The target is a Dabb family protein from Enterobacterales, possibly a single domain of it: MRYIQEYCNTATYFLSYLGRIRFQEPCMIRHILLLKFTSDIKEQQLAAIKEAFIFIQHQIKGIFSVEWGNNISSENKNKGFTHAVTITFYDHKTLSNYLSHPAHNKLKELILDSVEDIIVFDYEVA

The starting binder is a nanobody of 118 residues: QVQLQESGGGLVQPGGSLRLSCIASGRTSSLLTVGWFRQVPGKERTFVSGIILLYDYPYYVNSVKGRFTISRDRAKNTVYLQMNSLKPEDTAVYYCAARESVDGGYYWGQGTQVTVSS

In silico complex, binder last:
């Protein structure tokens, strides 16, 4: 079982069927950001930030999709985080490239004064 | 309503440069982005470069990154596309495009021809 944690569902099936054969299937990665904006954020700023996140997929290779949404939960458990961005990457390598990419750094600088807090959560797509 | 007027196209040799201009008029204060698309006959328009106006945040497709630079003059409501190191595959009609929201449609200019050939 020592190779199972390095592979996605397809690689796990292939490994189980063929025993200890190493099979390099890409594990898609969900990169989730929960955003808490400053209280003085304007609608025009939100639109600009959304556009910047949506377009990052055209500037950095290896992004499968970018999703943007506002909280619609009625449970009152969002703790002031009102928006989410989910960036899905084809594999761990493309996530790593994204995190060090100049376009990612410019995006971080763009939102710095508008974001009060952020939660980042990454996981492998099963 | 927004109106866009392109200029600056022309014929240039490979390795040459052109600067396209896009003047926006009308209700321009509500615009989110202005950018450039290009179209080769028989193909769909493809995105080239854009700028998010609130932050002067430029973005480019990979095929033009490092060769093209988008910028704007706020006072003149004009967006520029400086195109350097031009290649024959950059030959297209270039359209200025603008939109008020991420989910909205584009306002389009009438286009300006760029031809790169020896």
């Amino acid at each position: 079982m020592r190779y199972i944690q390095e592979y996605c569902n397809t690689a796990t099936y292939f490994l189980s069927y063929l025993g200890r054969i190493r099979f390099q299937e890409p594990c898609m990665i969900r990169h989730i950001l929960l955003l808490k904006f400053t209280s003085d954020i304007k609608e025009q700023q939100l639109a600009a930030i959304k556009e910047a996140f949506i377009f990052i997929q055209h500037q950095i290779k290896g992004i499968f999709s970018v999703e943007w949404g506002n909280n619609i939960s009625s449970e009152n458990k969002n703790k002031g985080f009102t928006h989410a961005v989910t960036i899905t990457f084809y594999d761990h390598k493309t996530l790593s490239n994204y995190l060090s990419h100049p376009a990612h750094n410019k995006l971080k600088e763009l939102i710095l004064d508008s974001v009060e807090d952020i939660i980042v959560f990454d996981y492998e797509v099963a | 309503q927004v109106q866009l007027q392109e200029s600056g196209g022309g014929l240039v040799q490979p390795g040459g440069s052109l600067r396209l201009s896009c003047i926006a008029s009308g209700r321009t204060s509500s615009l989110l982005t202005v950018g450039w698309f290009r179209q080769v006959p028989g193909k769909e328009r493809t995105f080239v470069s854009g700028i998010i106006l609130l932050y002067d945040y430029p973005y480019y497709v990979n095929s033009v990154k490092g060769r093209f630079t988008i910028s704007r003059d706020r006072a003149k409501n004009t967006v520029y596309l400086q195109m350097n190191s031009l290649k024959p595959e950059d030959t297209a009609v270039y359209y200025c495009a603008a939109r008020e929201s991420v989910d909205g449609g584009y306002y389009w200019g009438q286009g300006t021809q760029v031809t790169v050939s020896s």

The site is a helical surface of the target, running from Q44 to Q59 and taking in K106 and L110. Nanobody residues are numbered sequentially, not by an antibody scheme. All structures and binding effects are computed, and none is measured. Mutations are always in the binder, and each variant is compared with the reference, the best design so far.

## Variant 1: CDR1 and CDR2

In L32->S + I52->L, the original leucine rests against target A47, A48 and E51, and the isoleucine against A48, E51 and A52. The pair is predicted to destabilize the complex severely. No reliable binding arrangement emerges, perhaps because the small target alanines need closely fitting nonpolar partners.

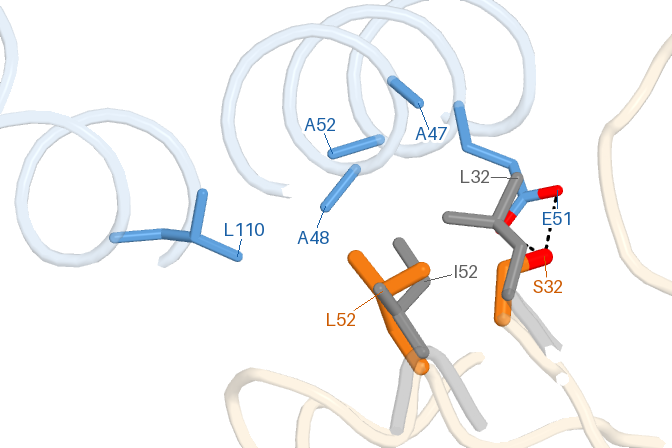
I52->L and L32->S near target A47, A48, E51 and A52, with old side chains gray, new ones orange and target residues blue. Dashes in these pictures mark polar contacts in a single prediction; the text follows the consensus of the predictions, so the two can differ.

## Variant 2: CDR1 and CDR2

S29->L + L54->V replaces a serine with no persistent target contact and a leucine lying against target Q44, Q45 and A48. This variant scores far below the reference. Its placement is uncertain: valine may be too short, or the added leucine may disturb CDR1.

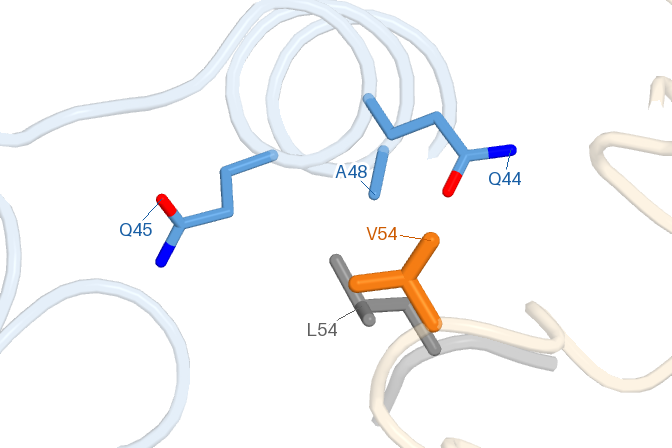
L54->V beside target Q44, Q45 and A48.

## Variant 3: CDR1 and CDR2

T33->D + Y57->E alters a threonine touching target E51 and a tyrosine lying against target K106 and L110. Predicted binding is much worse, with no dependable model of the complex. Aspartate could repel E51, while glutamate is a poor substitute for a ring beside leucine.

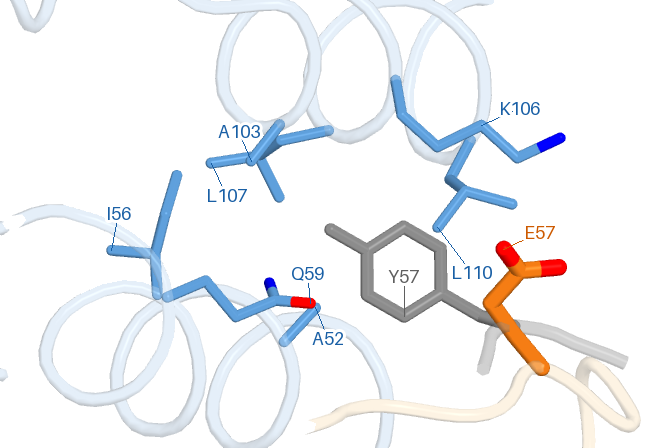
Y57->E among target residues including K106, L107 and L110.

## Variant 4: CDR2

In Y55->F + P58->A, the tyrosine contacts target A48 and L110, and the proline grazes target Q59. The variant scores below the reference. The phenylalanine keeps both contacts and adds target I49, and alanine still grazes Q59, so the contacts do not explain the decline.

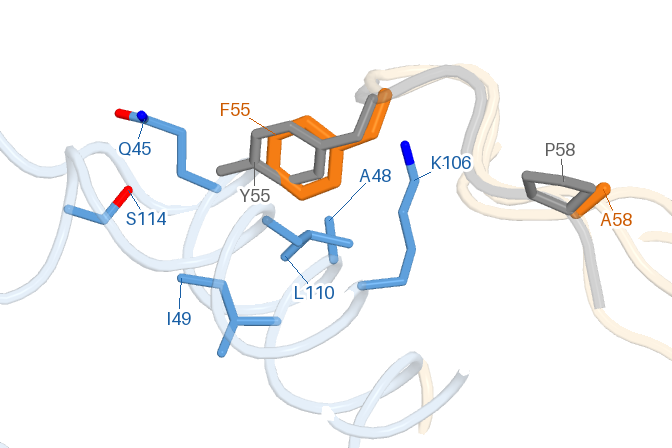
Y55->F and P58->A near target A48, I49, K106 and L110.

## Variant 5: CDR1 and CDR2

L32->M + Y55->F changes two neighbours of target A48, which also touch A47 and E51 (the leucine) and L110 (the tyrosine). A large destabilization is predicted, and the binder finds no settled position. Since the phenylalanine stayed docked in variant 4, suspicion falls on the flexible methionine, though it is not tested alone.

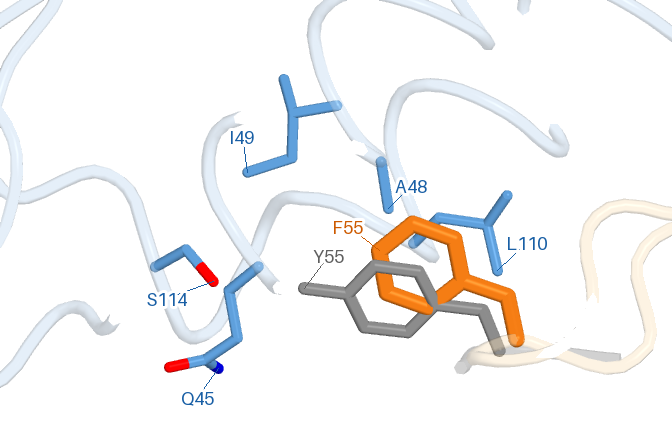
Y55->F near target Q45, A48, I49 and L110.

## Variant 6: CDR3

R99->Y replaces the arginine that forms a salt bridge with target E51. On its own, it is predicted to bind far worse. No trustworthy arrangement remains, suggesting that E51 needs a positive partner, which a neutral ring cannot provide.

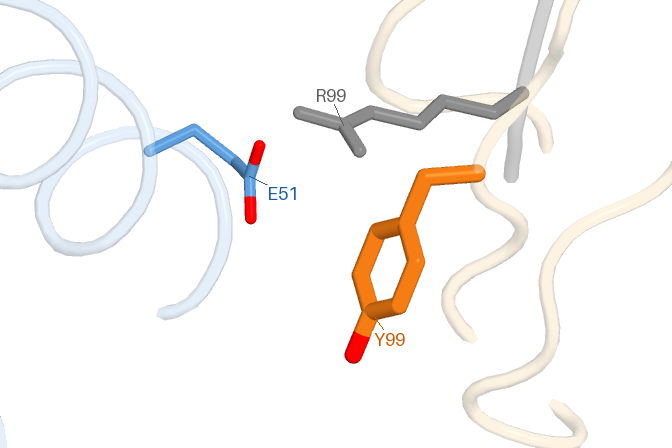
R99->Y beside target E51.

## Variant 7: CDR1 and CDR2

L32->F + Y57->F acts on the leucine over target A47, A48 and E51 and the tyrosine against target K106 and L110. The result scores well below the reference and cannot be placed with confidence. A ring may crowd position 32, or the tyrosine hydroxyl may matter.

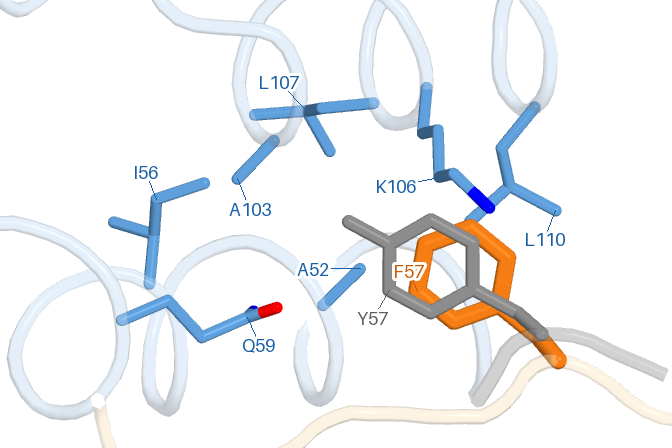
Y57->F near target A52, K106, L107 and L110.

## Variant 8: CDR1 and CDR3

In S29->A + V102->P, the serine has no lasting target contact, while the valine touches target K50 and E51. The pair is predicted to stabilize the complex greatly and becomes the reference. Proline keeps those contacts and adds target A47, although binder Y59 loses its hydrogen bond to E51. Proline may stiffen CDR3 in a suitable shape, but an indirect contribution from the alanine, still away from the target, cannot be excluded.

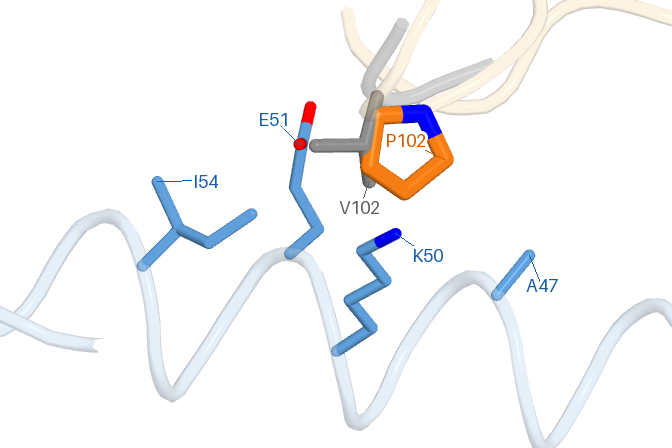
V102->P beside target A47, K50, E51 and I54.

## Variant 9: CDR2 and CDR3

Y59->I + R99->L replaces a tyrosine against target F55 and Q59 and the arginine paired with target E51. It is predicted to bind much worse, and its docking is unresolved. Losing the salt bridge could suffice, as variant 6 suggests, so the effect of isoleucine remains unknown.

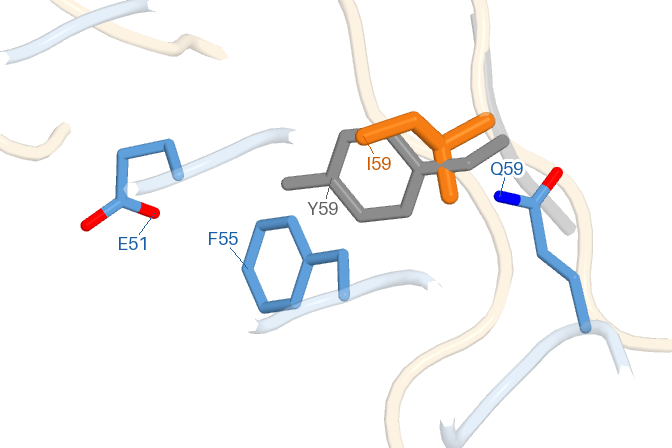
Y59->I near target E51, F55 and Q59.

## Variant 10: CDR2

P58->T changes the proline that only brushes target Q59. The variant scores above the reference and replaces it. Threonine hydrogen-bonds to target K106 through both backbone and side chain. These bonds probably explain the gain, since proline has neither a hydroxyl nor a backbone NH.

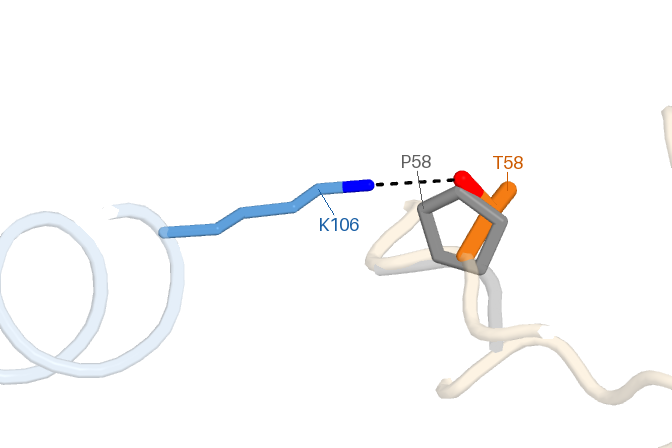
P58->T beside target K106.

## Variant 11: CDR3

G104->A adds a methyl group to a glycine with no consistent target contact. Predicted binding is essentially unchanged, and the reference stays. Alanine also makes no regular contact, so the methyl seems tolerated but idle.

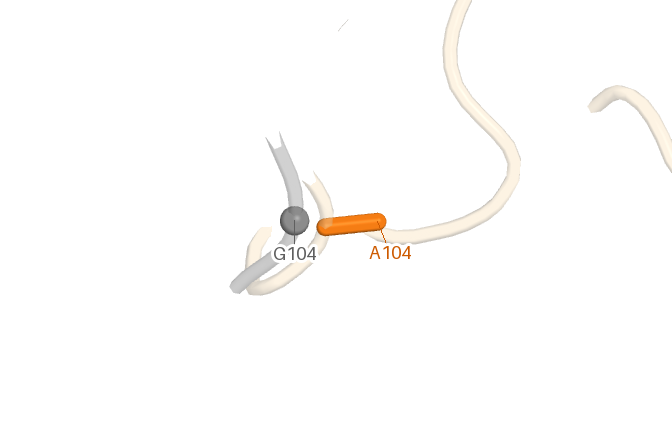
G104->A, with no target residue close enough to be drawn.

## Variant 12: CDR2

I52->P replaces the isoleucine covering target A48, E51 and A52. This single mutation is predicted to destabilize the complex strongly, leaving no credible arrangement. Proline probably covers less of the helix and may distort the CDR2 backbone.

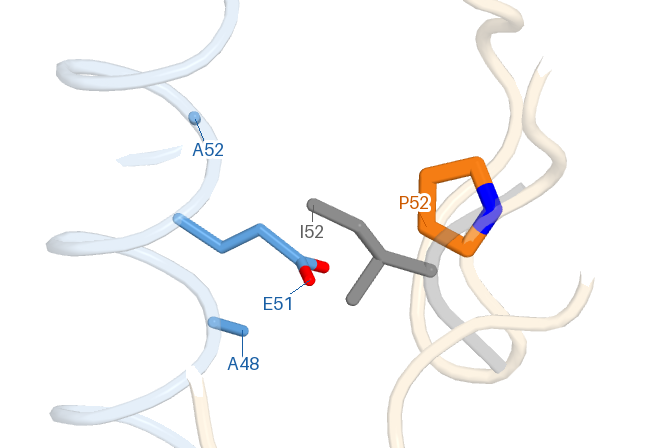
I52->P near target A48, E51 and A52.

## Variant 13: CDR1 and CDR3

In T33->E + Y106->R, the threonine hydrogen-bonds to target E51 in the current reference, and the tyrosine grazes target F55. The variant scores far lower and lacks a well-defined position. As in variant 3, an acid next to E51 is a plausible cause, but neither variant isolates it.

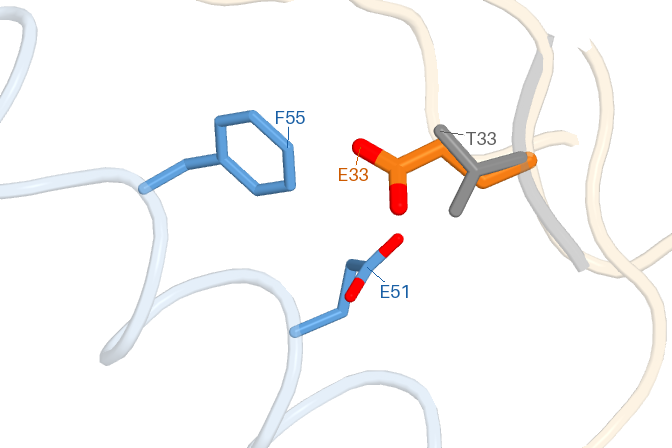
T33->E near target E51 and F55, with the variant laid onto the earlier design's pose.

## Variant 14: CDR1 and CDR2

L32->F + Y55->R exchanges the leucine on target A47, A48 and E51 and the tyrosine on target A48 and L110. The prediction is for much worse binding, without a reliable docking. Added bulk at 32 or a charge against nonpolar residues at 55 could be responsible.

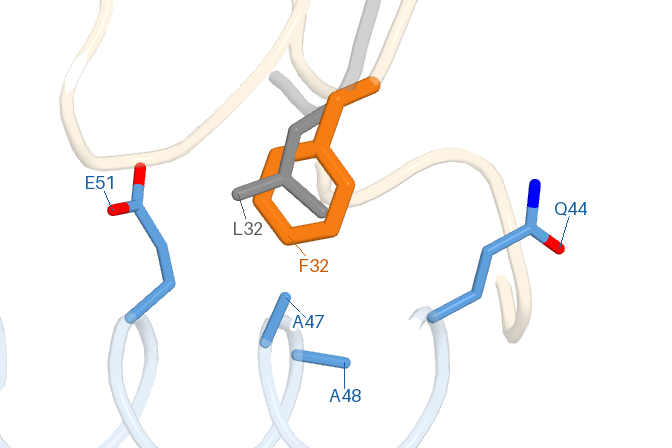
L32->F beside target Q44, A47, A48 and E51.

## Variant 15: CDR2 and CDR3

Y57->F + D103->S alters a tyrosine now touching target A52, K106, L107 and L110 and an aspartate salt-bridged to target K50. It scores far below the reference. Phenylalanine loses L107, serine makes no stable contact, and binder T58 loses both bonds to K106. A new backbone hydrogen bond from binder Y60 to target Q59 apparently cannot offset these losses at two lysines.

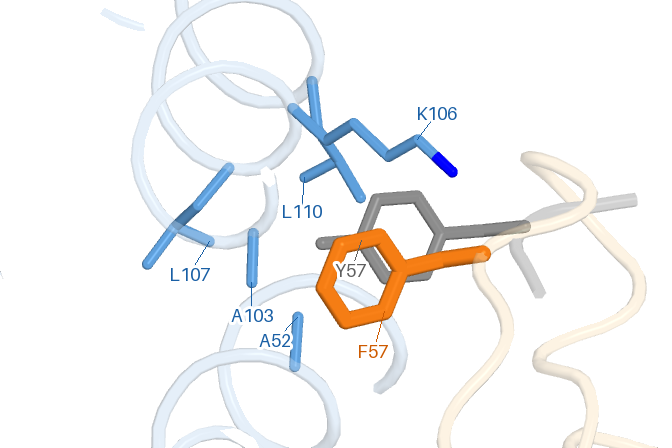
Y57->F near target A52, A103, K106, L107 and L110.

## Variant 16: CDR1 and CDR3

T33->S + D103->E changes the threonine hydrogen-bonded to target E51 and the aspartate paired with target K50. The variant is predicted to bind better and becomes the reference. Serine keeps the hydrogen bond and also nestles against E51, while glutamate retains the salt bridge. Either the smaller hydroxyl residue or the longer acid may improve the fit.

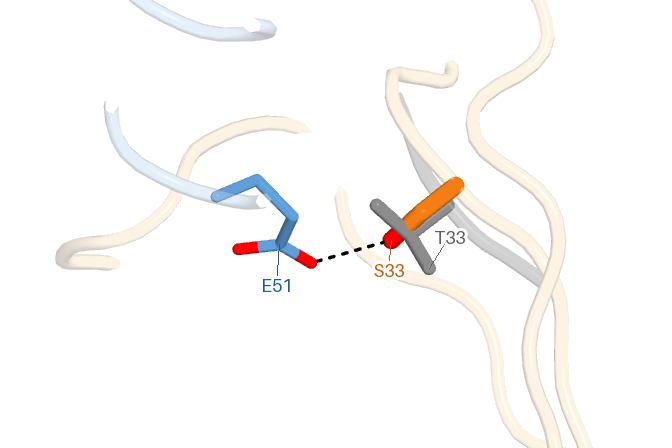
T33->S beside target E51.

## Variant 17: CDR1 and CDR3

L32->E + Y106->E replaces the leucine against target A47, A48 and E51 and the tyrosine at the edge of target F55. The complex is predicted to be far less stable, and its geometry is uncertain. Glutamate at 32 would plausibly suit neither the alanines nor the like charge of E51.

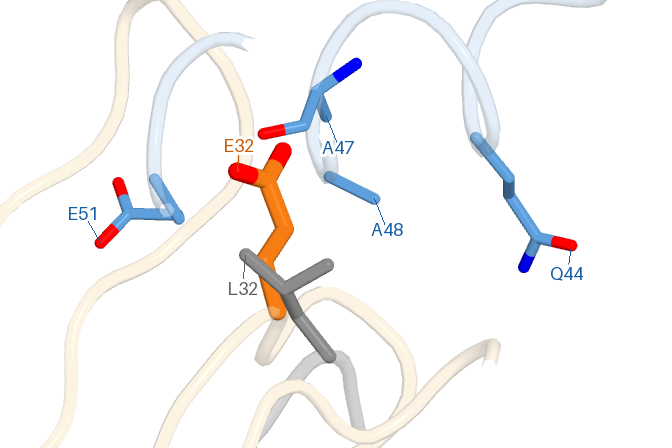
L32->E near target Q44, A47, A48 and E51.

## Variant 18: CDR1 and CDR3

L32->M + R99->Q alters the same leucine and the arginine that pairs with target E51. This variant scores far below the reference, with no convincing placement. Glutamine can hydrogen-bond but lacks the charge, which may be enough to explain the result whatever methionine contributes.

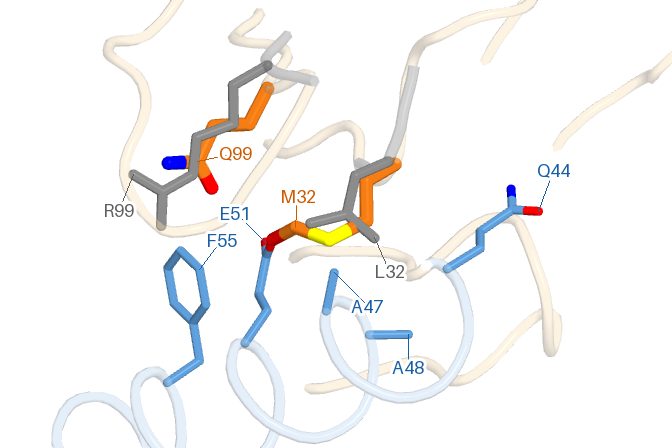
L32->M and R99->Q near target A47, A48, E51 and F55.

## The resulting design and the target's preferences

The best design is variant 16, which carries S29->A + T33->S + P58->T + V102->P + D103->E. It has a confidently modelled interface and is predicted to bind far better than the start.

Its sequence is: QVQLQESGGGLVQPGGSLRLSCIASGRTASLLSVGWFRQVPGKERTFVSGIILLYDYTYYVNSVKGRFTISRDRAKNTVYLQMNSLKPEDTAVYYCAARESPEGGYYWGQGTQVTVSS

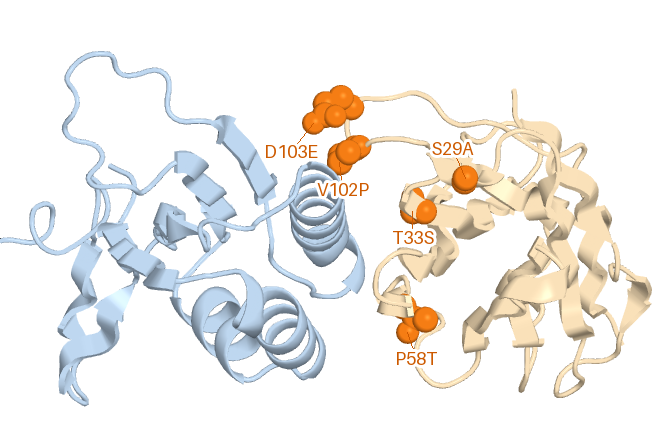
The whole final complex, with the target pale blue, the binder pale orange and side chains that differ from the start as orange spheres.

The predictions favor complementary polar partners for three charged target residues. E51 takes a salt bridge from binder R99 and a hydrogen bond from a small hydroxyl residue at 33. K50 pairs with an acid at 103, and K106 accepts threonine at 58 as a hydrogen-bonding partner, the only gain traced to a single mutation.

Around these, the predictions favor close nonpolar packing. Binder L32, I52 and P102 cover the helix at target A47, A48 and A52, with binder L54 against Q44 and Q45. Binder Y55 and Y57 meet target L110, while binder F47 and Y59 meet target F55.

The changes to avoid are removing the charge at 99, placing proline at 52 and, less certainly, putting acids near target E51. Every variant that replaces binder L32, Y55 or Y57 also scores lower, although always alongside a second mutation, so keeping these residues is prudent without each being shown essential.